# Side-chain swaps in a minibinder against a periplasmic protein

The binder covers a largely aromatic surface of its target, a periplasmic protein. Phenylalanines and tyrosines from several strands form the middle of the site, and loops with polar, charged and further aromatic residues surround it. The binder is a helical minibinder of 93 residues.

Target sequence: MKIVFLYFLLMLPSVSFANNISEFFLKFQDSNNYYIYKDKKDKWIYECSVEANRKKNSTNINFVNFDQKNQSIKFSFDTPDQPFYKVTKILKTNPNEYEVYFQDKNMGSNFNFDVTLKNNGISEWIFHAPNEDSENFIDRGFTLVSFNKSPKFNITNKCK

Starting binder sequence: SIEENKSELKRVITKILSSGDEKKYKKLTSFLAKGLDDETKEKIAKAVEKGAKSKDKEKVAKEIVDIIMKGKEMDDEDLDQLILNLMIHVLMS

Predicted complex (target, then binder):
Amino acid sequence: MKIVFLYFLLMLPSVSFANNISEFFLKFQDSNNYYIYKDKKDKWIYECSVEANRKKNSTNINFVNFDQKNQSIKFSFDTPDQPFYKVTKILKTNPNEYEVYFQDKNMGSNFNFDVTLKNNGISEWIFHAPNEDSENFIDRGFTLVSFNKSPKFNITNKCK
Amino acid sequence: SIEENKSELKRVITKILSSGDEKKYKKLTSFLAKGLDDETKEKIAKAVEKGAKSKDKEKVAKEIVDIIMKGKEMDDEDLDQLILNLMIHVLMS
């Protein structure tokens, strides 16, 4: 009985990591996930394409796609045809804070996004440069809004 | 600011040029040349090739930034997005 209990305790951390990835993806995978920014009047805006080109430009190139089945994320920043990046590990550092790792760390890469979940479907994503480069780069980030049918707060839709 | 983002773009390009990774050089050229005319694309491709062989990576990176800024209008947000794309799609690759 005591030996079986010890083996069970050793397995708990592995299950926790698997749940972190599934838990994280469930927050985004059935949602529309748009980059948002504030205008000069401090109002939230999301937009899908350049307004100056009213012809047949794609309207949904400023979004993030989540593929839960493959545990992969695609970042579209006005640059279509980007690959999906495999998530290798997710650490939950606080109830609403995650470290989302990409690539095999055996290749010497150790970078991640620090993701903070906020109210109303908002999340903040900060690129965390590898430790050896952290003093050479200013962290870059973006803000997402995630919703099914309509945003949960007043936000200007410039995708039309 | 636009000047701060130009400096950061130079630093990111310098890091990529210092990698010694030919695959990263091809990706760098592709991202930088997007939306530019054929003459400017050729200047960028040649500058990246020069940077791959140069001992002064930062000097070549500055030349590349200058080529880009002459080739198209980029505001502070455009530079910020370019920097983030290079970090995600070139440095992470």

No assay stands behind what follows: every structure and every binding outcome is a computed prediction.

In the starting design, binder helix 5 lays L84, M87 and I88 against target aromatics including F75, F77, Y85, F113 and F127. Helix 1 runs along the target loop carrying D133, F137, I138 and R140. Each variant is made from, and compared with, the working design, meaning the best one so far. Swaps always refer to the binder.

## N85L/I88G

With N85L/I88G, computed binding goes down sharply. In helix 5, N85 rests on target F77, and I88 sits among target F75, F77, Y85 and F113. The variant cannot be placed reliably, so its contacts are unknown. Glycine would leave a cavity and loosen the helix, a likely cause, although the swaps are not separated.

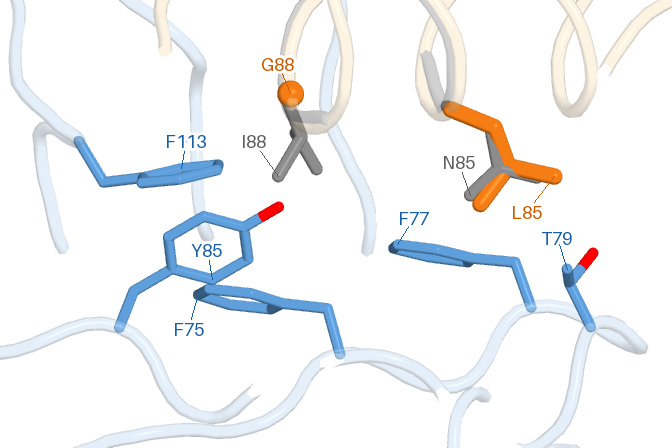
I88G and N85L laid onto the earlier design's pose near target F75, F77, Y85 and F113, with old side chains gray, new ones orange and target residues blue. Throughout, dashed lines are the polar contacts of just the one model drawn; only those that persist from model to model count as bonds in the text.

## I83V

I83V leaves computed binding about level. Valine lies against target R140 just as isoleucine does, which suggests that this helix 5 position can spare a carbon. The starting design remains the working design.

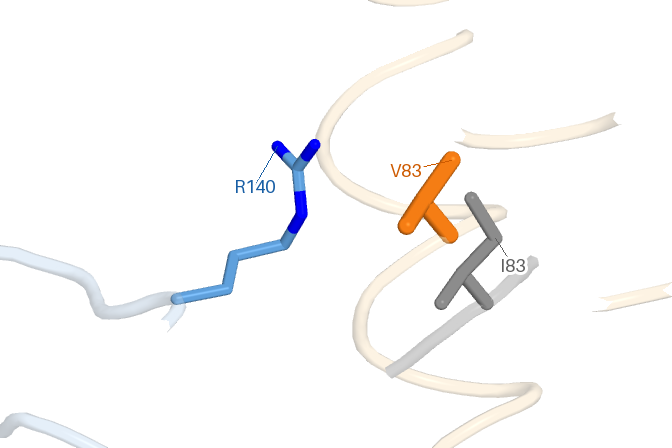
I83V beside target R140.

## E8S/F31L

The E8S/F31L variant is predicted to bind about as tightly as the working design and is not kept. In helix 1, E8 lies against target I138 and R140 and hydrogen-bonds to the I138 backbone; serine instead bonds to R140. In helix 2, leucine gives up the contact that F31 makes with target Q82. Neither original side chain appears essential.

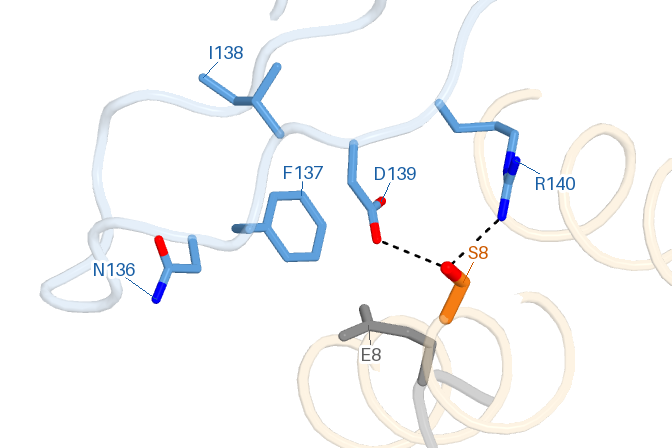
E8S near target F137, I138 and R140.

## E4R/K15R

Computed binding holds steady with E4R/K15R, and both helix 1 swaps are left behind. R4 rests on target I138, which E4 only grazes. R15 preserves the salt bridge to target D133 and trades contact with F137 for a hydrogen bond to the P130 backbone, with no evident net benefit.

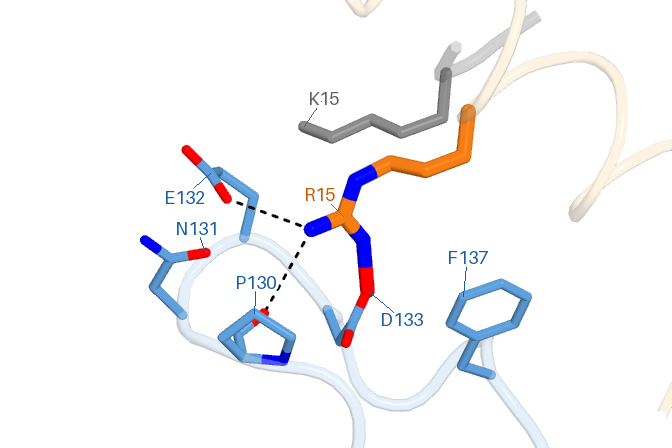
K15R near target P130, D133 and F137.

## N5Q/V12I/I83V/I88R

N5Q/V12I/I83V/I88R is predicted to bind far more weakly, and no dependable arrangement of the complex emerges. In the working design, N5 hydrogen-bonds to target R140 and V12 touches target F137. I83V is tolerated alone. The main suspect is I88R, which would bury a charge among the target's aromatic rings, but the helix 1 swaps may contribute.

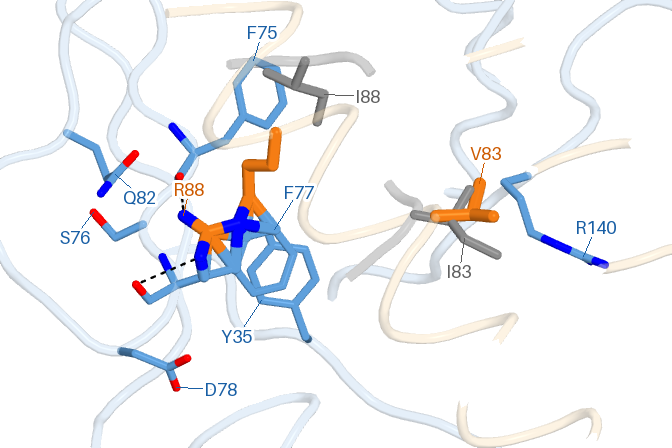
I88R and I83V with target F75, F77, Q82 and R140.

## E4P/R11Q/F31E/D80E

E4P/R11Q/F31E/D80E makes no appreciable difference to computed binding and is set aside. P4 has no lasting contact, Q11 brushes target I138 instead of N136 and F137, and E31 only skims target Q82. In helix 5, E80 retains the salt bridge that D80 forms with target R140. The swaps thus either lie at the margins or conserve the existing chemistry.

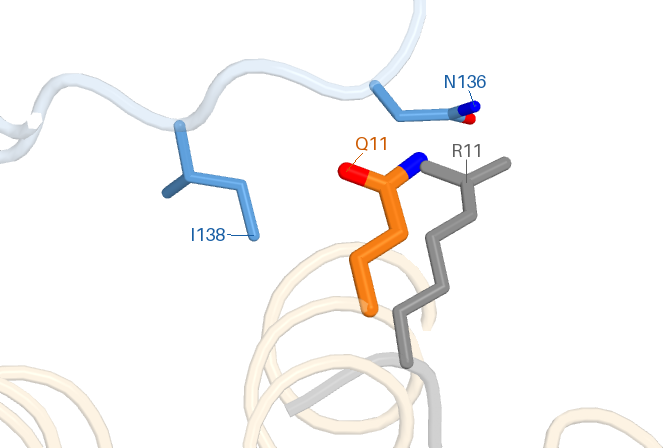
R11Q near target N136 and I138.

## V12G

With V12G, computed binding is essentially unchanged, so the working design keeps valine. Glycine loses the contact with target F137 and the binder shifts, bringing its L91 onto that ring and its E8 into a salt bridge with target R140. These adjustments may make up for the missing side chain.

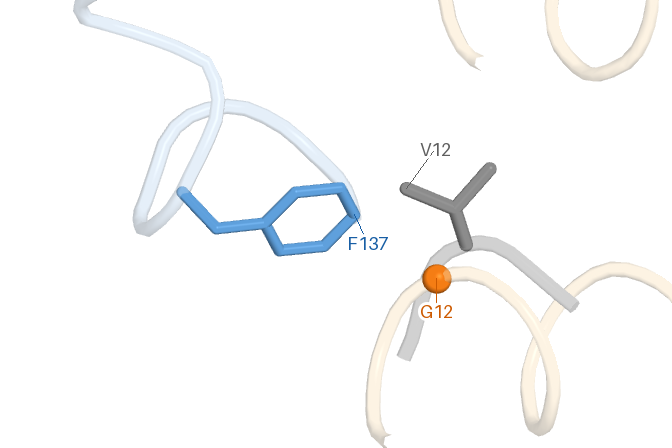
V12G beside target F137.

## E77N

Computed binding goes up with E77N, which becomes the working design. In helix 5, E77 scarcely reaches target Y37, whereas asparagine settles against it and hydrogen-bonds to target Y35. Binder N85 also gains a hydrogen bond to the backbone of target F77. A short, neutral amide probably suits this edge of the site, where it can pair with a tyrosine without placing negative charge near target E47.

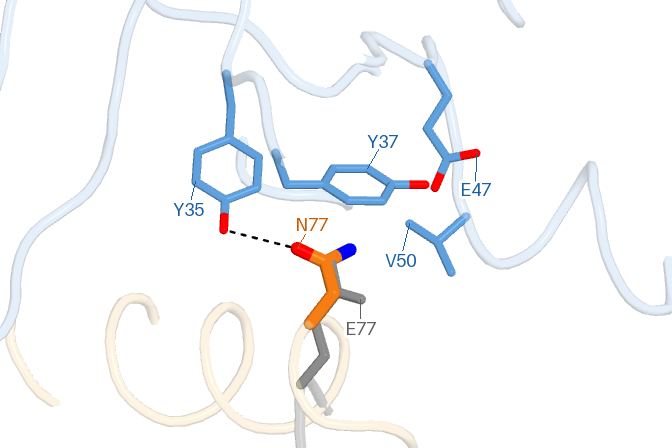
E77N among target Y35, Y37, E47 and V50.

## V12Y/D78H/H89M/S93Q

The V12Y/D78H/H89M/S93Q variant is predicted to bind more weakly. Y12 reaches target F137, H78 grazes target N60, and the terminal Q93 hydrogen-bonds to target Y85 and D104. However, methionine keeps none of the contacts of H89, which nestles against target F75, Q82 and Y85 and hydrogen-bonds to the F75 backbone and to Q82 and Y85. Binder N77 also loses its bond to target Y35. Removal of the histidine's polar ring plausibly outweighs the gains, though it is not tested alone.

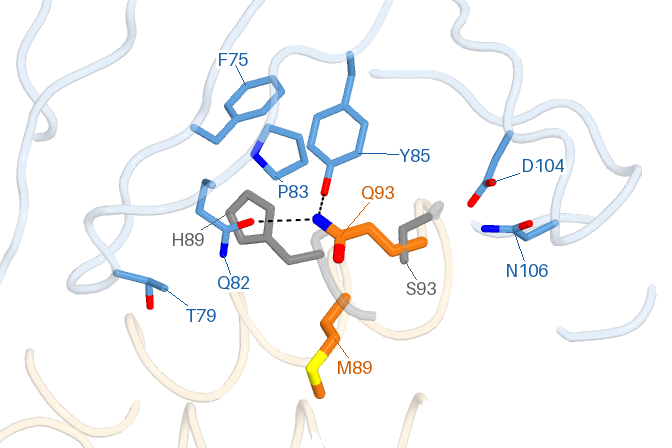
H89M and S93Q with target F75, Q82, Y85 and D104.

## D80N/Q81L

With D80N/Q81L, computed binding goes up by a large margin, and both helix 5 swaps enter the working design. N80 replaces the salt bridge to target R140 with a hydrogen bond and adds another to the backbone of target G141. Unlike aspartate, an amide can donate hydrogen bonds as well as accept them. Q81 rests on target Y35, while leucine extends that contact to E47 and F77, enlarging the nonpolar face of the helix. This variant does not divide the credit between them.

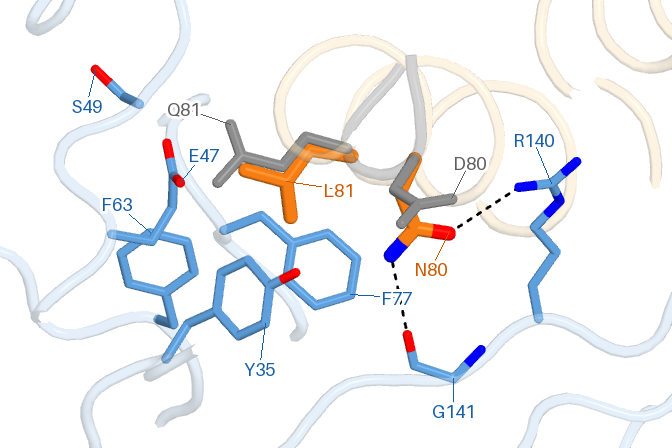
Q81L and D80N with target Y35, E47, F77, R140 and G141.

## D78H/I88W

Computed binding goes down with D78H/I88W. Locally both swaps look favorable: H78 turns a like-charge approach to target E47 into a hydrogen bond and touches target V50, and W88 adds target F111 to the aromatics around I88. Yet in helix 1, E8 loses its bond to the target I138 backbone, and K15 leaves target D133 and F137. The bulky tryptophan may push the binder out of register, but D78H could also be responsible.

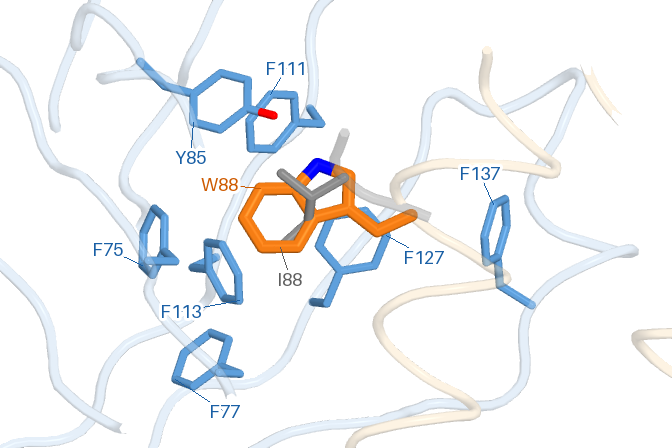
I88W among target F75, F77, Y85, F111, F113 and F127.

## E8R

The single swap E8R gives a binder predicted to bind more weakly. E8 lies against target F137 and I138 and bonds to the I138 backbone, whereas arginine brings its positive charge up against target R140. Binder N5 loses its hydrogen bond to R140, and binder M87 and L91 come off F137. Charge repulsion is the likely cause, consistent with the earlier tolerance of neutral serine.

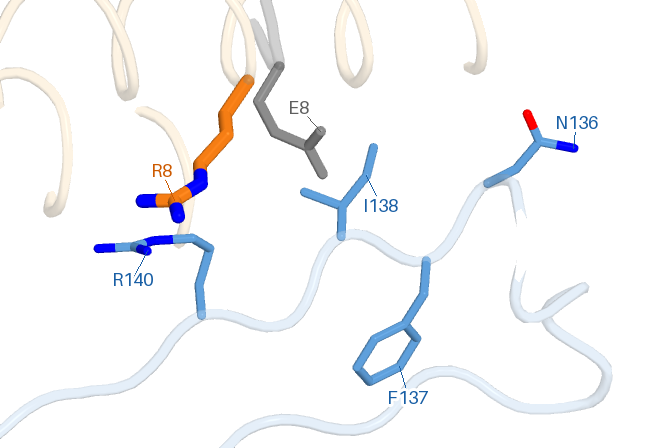
E8R near target F137, I138 and R140.

## E8Y/D78P

For E8Y/D78P, computed binding goes down steeply, and the binder finds no convincing position on the target. Tyrosine may be too large for the place E8 occupies beside target F137 and I138. Proline removes a negative charge near target E47, but it cannot donate a backbone hydrogen bond and may distort helix 5. Either swap could account for the loss.

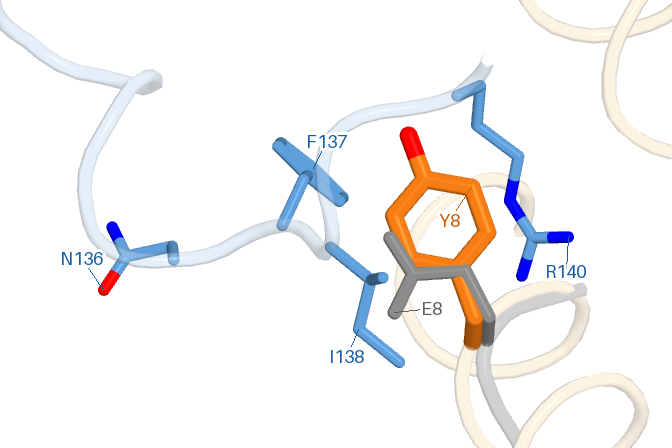
E8Y laid onto the earlier design's pose near target F137, I138 and R140.

## E4K/E8D/N85S/M87L

E4K/E8D/N85S/M87L is predicted to bind more tightly, and all four swaps carry forward. D8 stays on target F137 and exchanges the I138 contacts for a salt bridge with target R140. L87 covers target F127 and F137 as methionine does, with a less flexible side chain. S85 gives up a hydrogen bond to target D78 and only brushes target F77, while K4 puts a like charge near R140. The salt bridge and the leucine are plausible sources of the gain, but no swap is isolated.

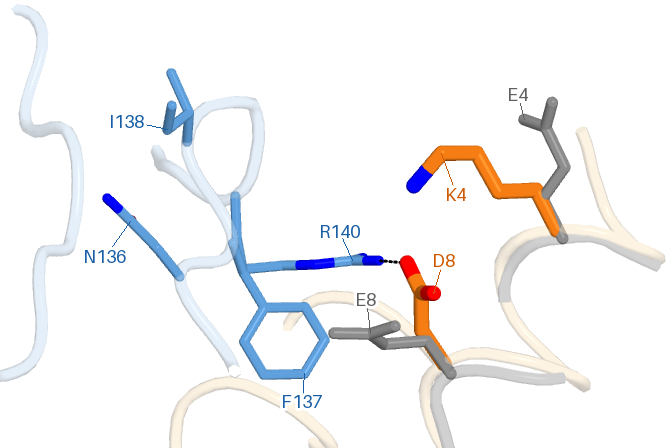
E8D and E4K with target F137, I138 and R140.

## G35W/D78Q/L84D/I88M

Computed binding goes down heavily with G35W/D78Q/L84D/I88M. W35, in a binder loop, and Q78 make only glancing contacts. D84 forms a salt bridge with target R140 but abandons target F77 and F142, which L84 covers. M88 keeps target F75 and F113 and reaches F111, but loses F77, Y85 and F127. Binder N77 and N80 also lose their bonds to target Y35 and G141. Eroding the nonpolar core probably costs more than a salt bridge can repay.

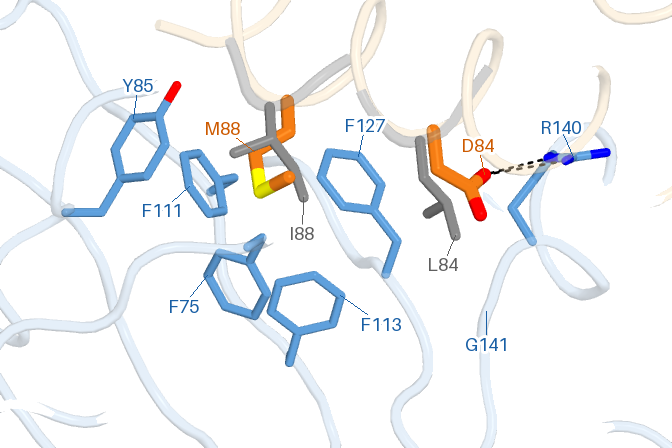
I88M and L84D with target F75, Y85, F111, F113, F127 and R140.

## N80D

N80D, which restores the starting residue, is predicted to bind far more weakly. Aspartate regains the salt bridge to target R140 and hydrogen-bonds to target Y35, but the bond to the target G141 backbone disappears. Binder L81 also loses contact with target E47. Because the swap stands alone, it shows that asparagine matters in this design, probably because a neutral amide fits against the backbone better than a carboxylate does.

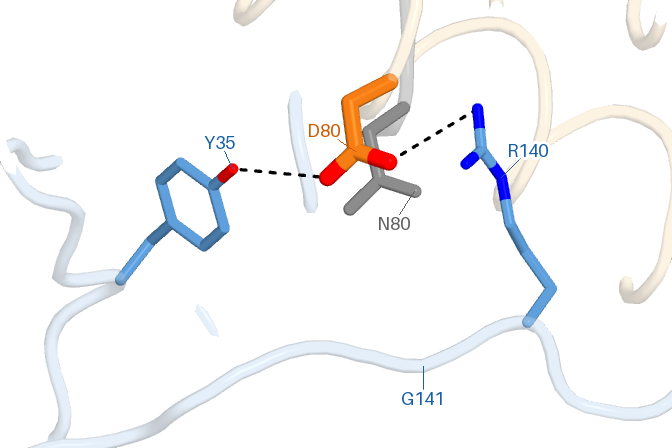
N80D with target Y35, R140 and G141.

## L81M

L81M has little effect on computed binding, and leucine stays in the working design. Methionine still lies on target Y35 and F77, and touches target D78 in place of E47. Either flexible or branched nonpolar side chains appear able to serve here.

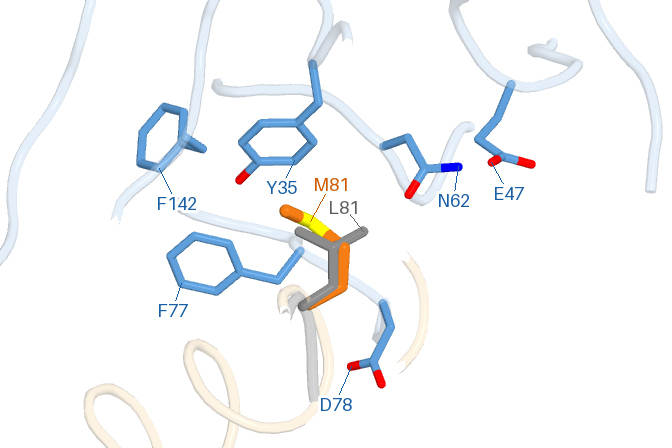
L81M with target Y35, E47, F77 and D78.

## L87I

With L87I, computed binding probably goes down, though the result is uncertain, and the swap is not kept. Isoleucine retains target F127 but moves from F137 to I138, and the neighboring binder I88 loses target F75. Branching next to the backbone may fit between the rings less well than leucine or methionine does.

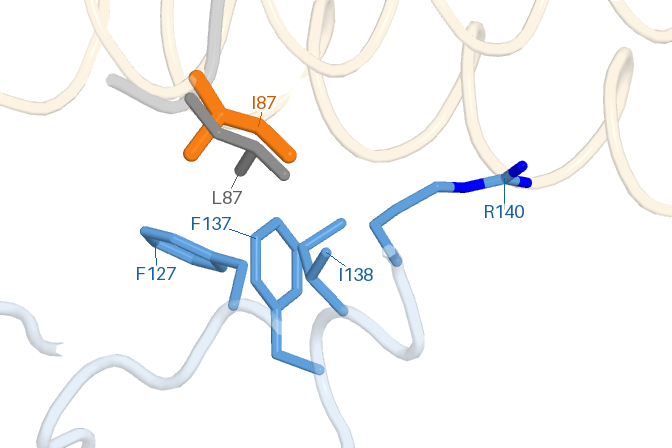
L87I with target F127, F137 and I138.

## The final design

The best design overall carries E4K/E8D/E77N/D80N/Q81L/N85S/M87L. It is predicted to bind far more tightly than the starting design, and its interface is modelled with confidence.

Final binder sequence: SIEKNKSDLKRVITKILSSGDEKKYKKLTSFLAKGLDDETKEKIAKAVEKGAKSKDKEKVAKEIVDIIMKGKEMDDNDLNLLILSLLIHVLMS

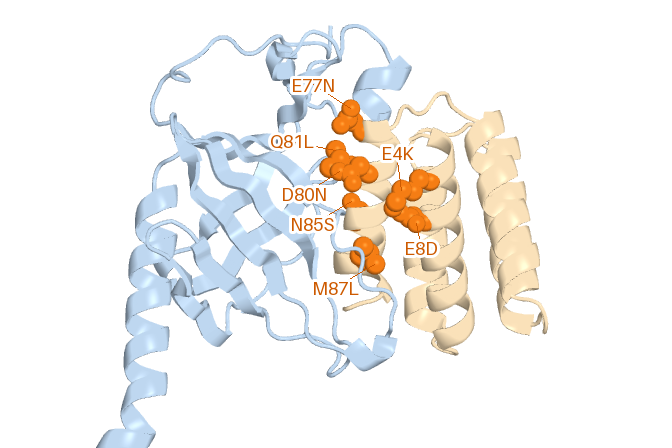
The whole final complex, with the target pale blue, the binder pale orange and the side chains that differ from the start as orange spheres.

## What the target wants from a binder

The predictions favor a helix with medium-sized nonpolar side chains on the target's aromatic surface. In the binder, these are leucine or methionine at 81 on target Y35 and F77, leucine at 84 on F77 and F142, leucine at 87 on F127 and F137, and isoleucine at 88 among F75, F77, Y85, F113 and F127.

Around that core, they favor neutral hydrogen-bonding groups. Binder N80, which reaches target R140 and the G141 backbone, has the strongest single-swap support, followed by N77 beside target Y35 and Y37. Binder H89 appears to anchor the far end at target F75, Q82 and Y85. Acidic or small polar residues suit binder position 8 near target R140, while positions 4, 11, 12, 15, 31 and 83 accept the changes seen in the level variants.

The clearest choices to avoid are aspartate at binder position 80 and arginine at 8, with isoleucine at 87 a less certain case. Every variant that replaces binder D78, L84, I88 or H89 is also predicted to bind more weakly, though always alongside other swaps. Charge or a marked change of size in the core, and proline within helix 5, therefore look risky.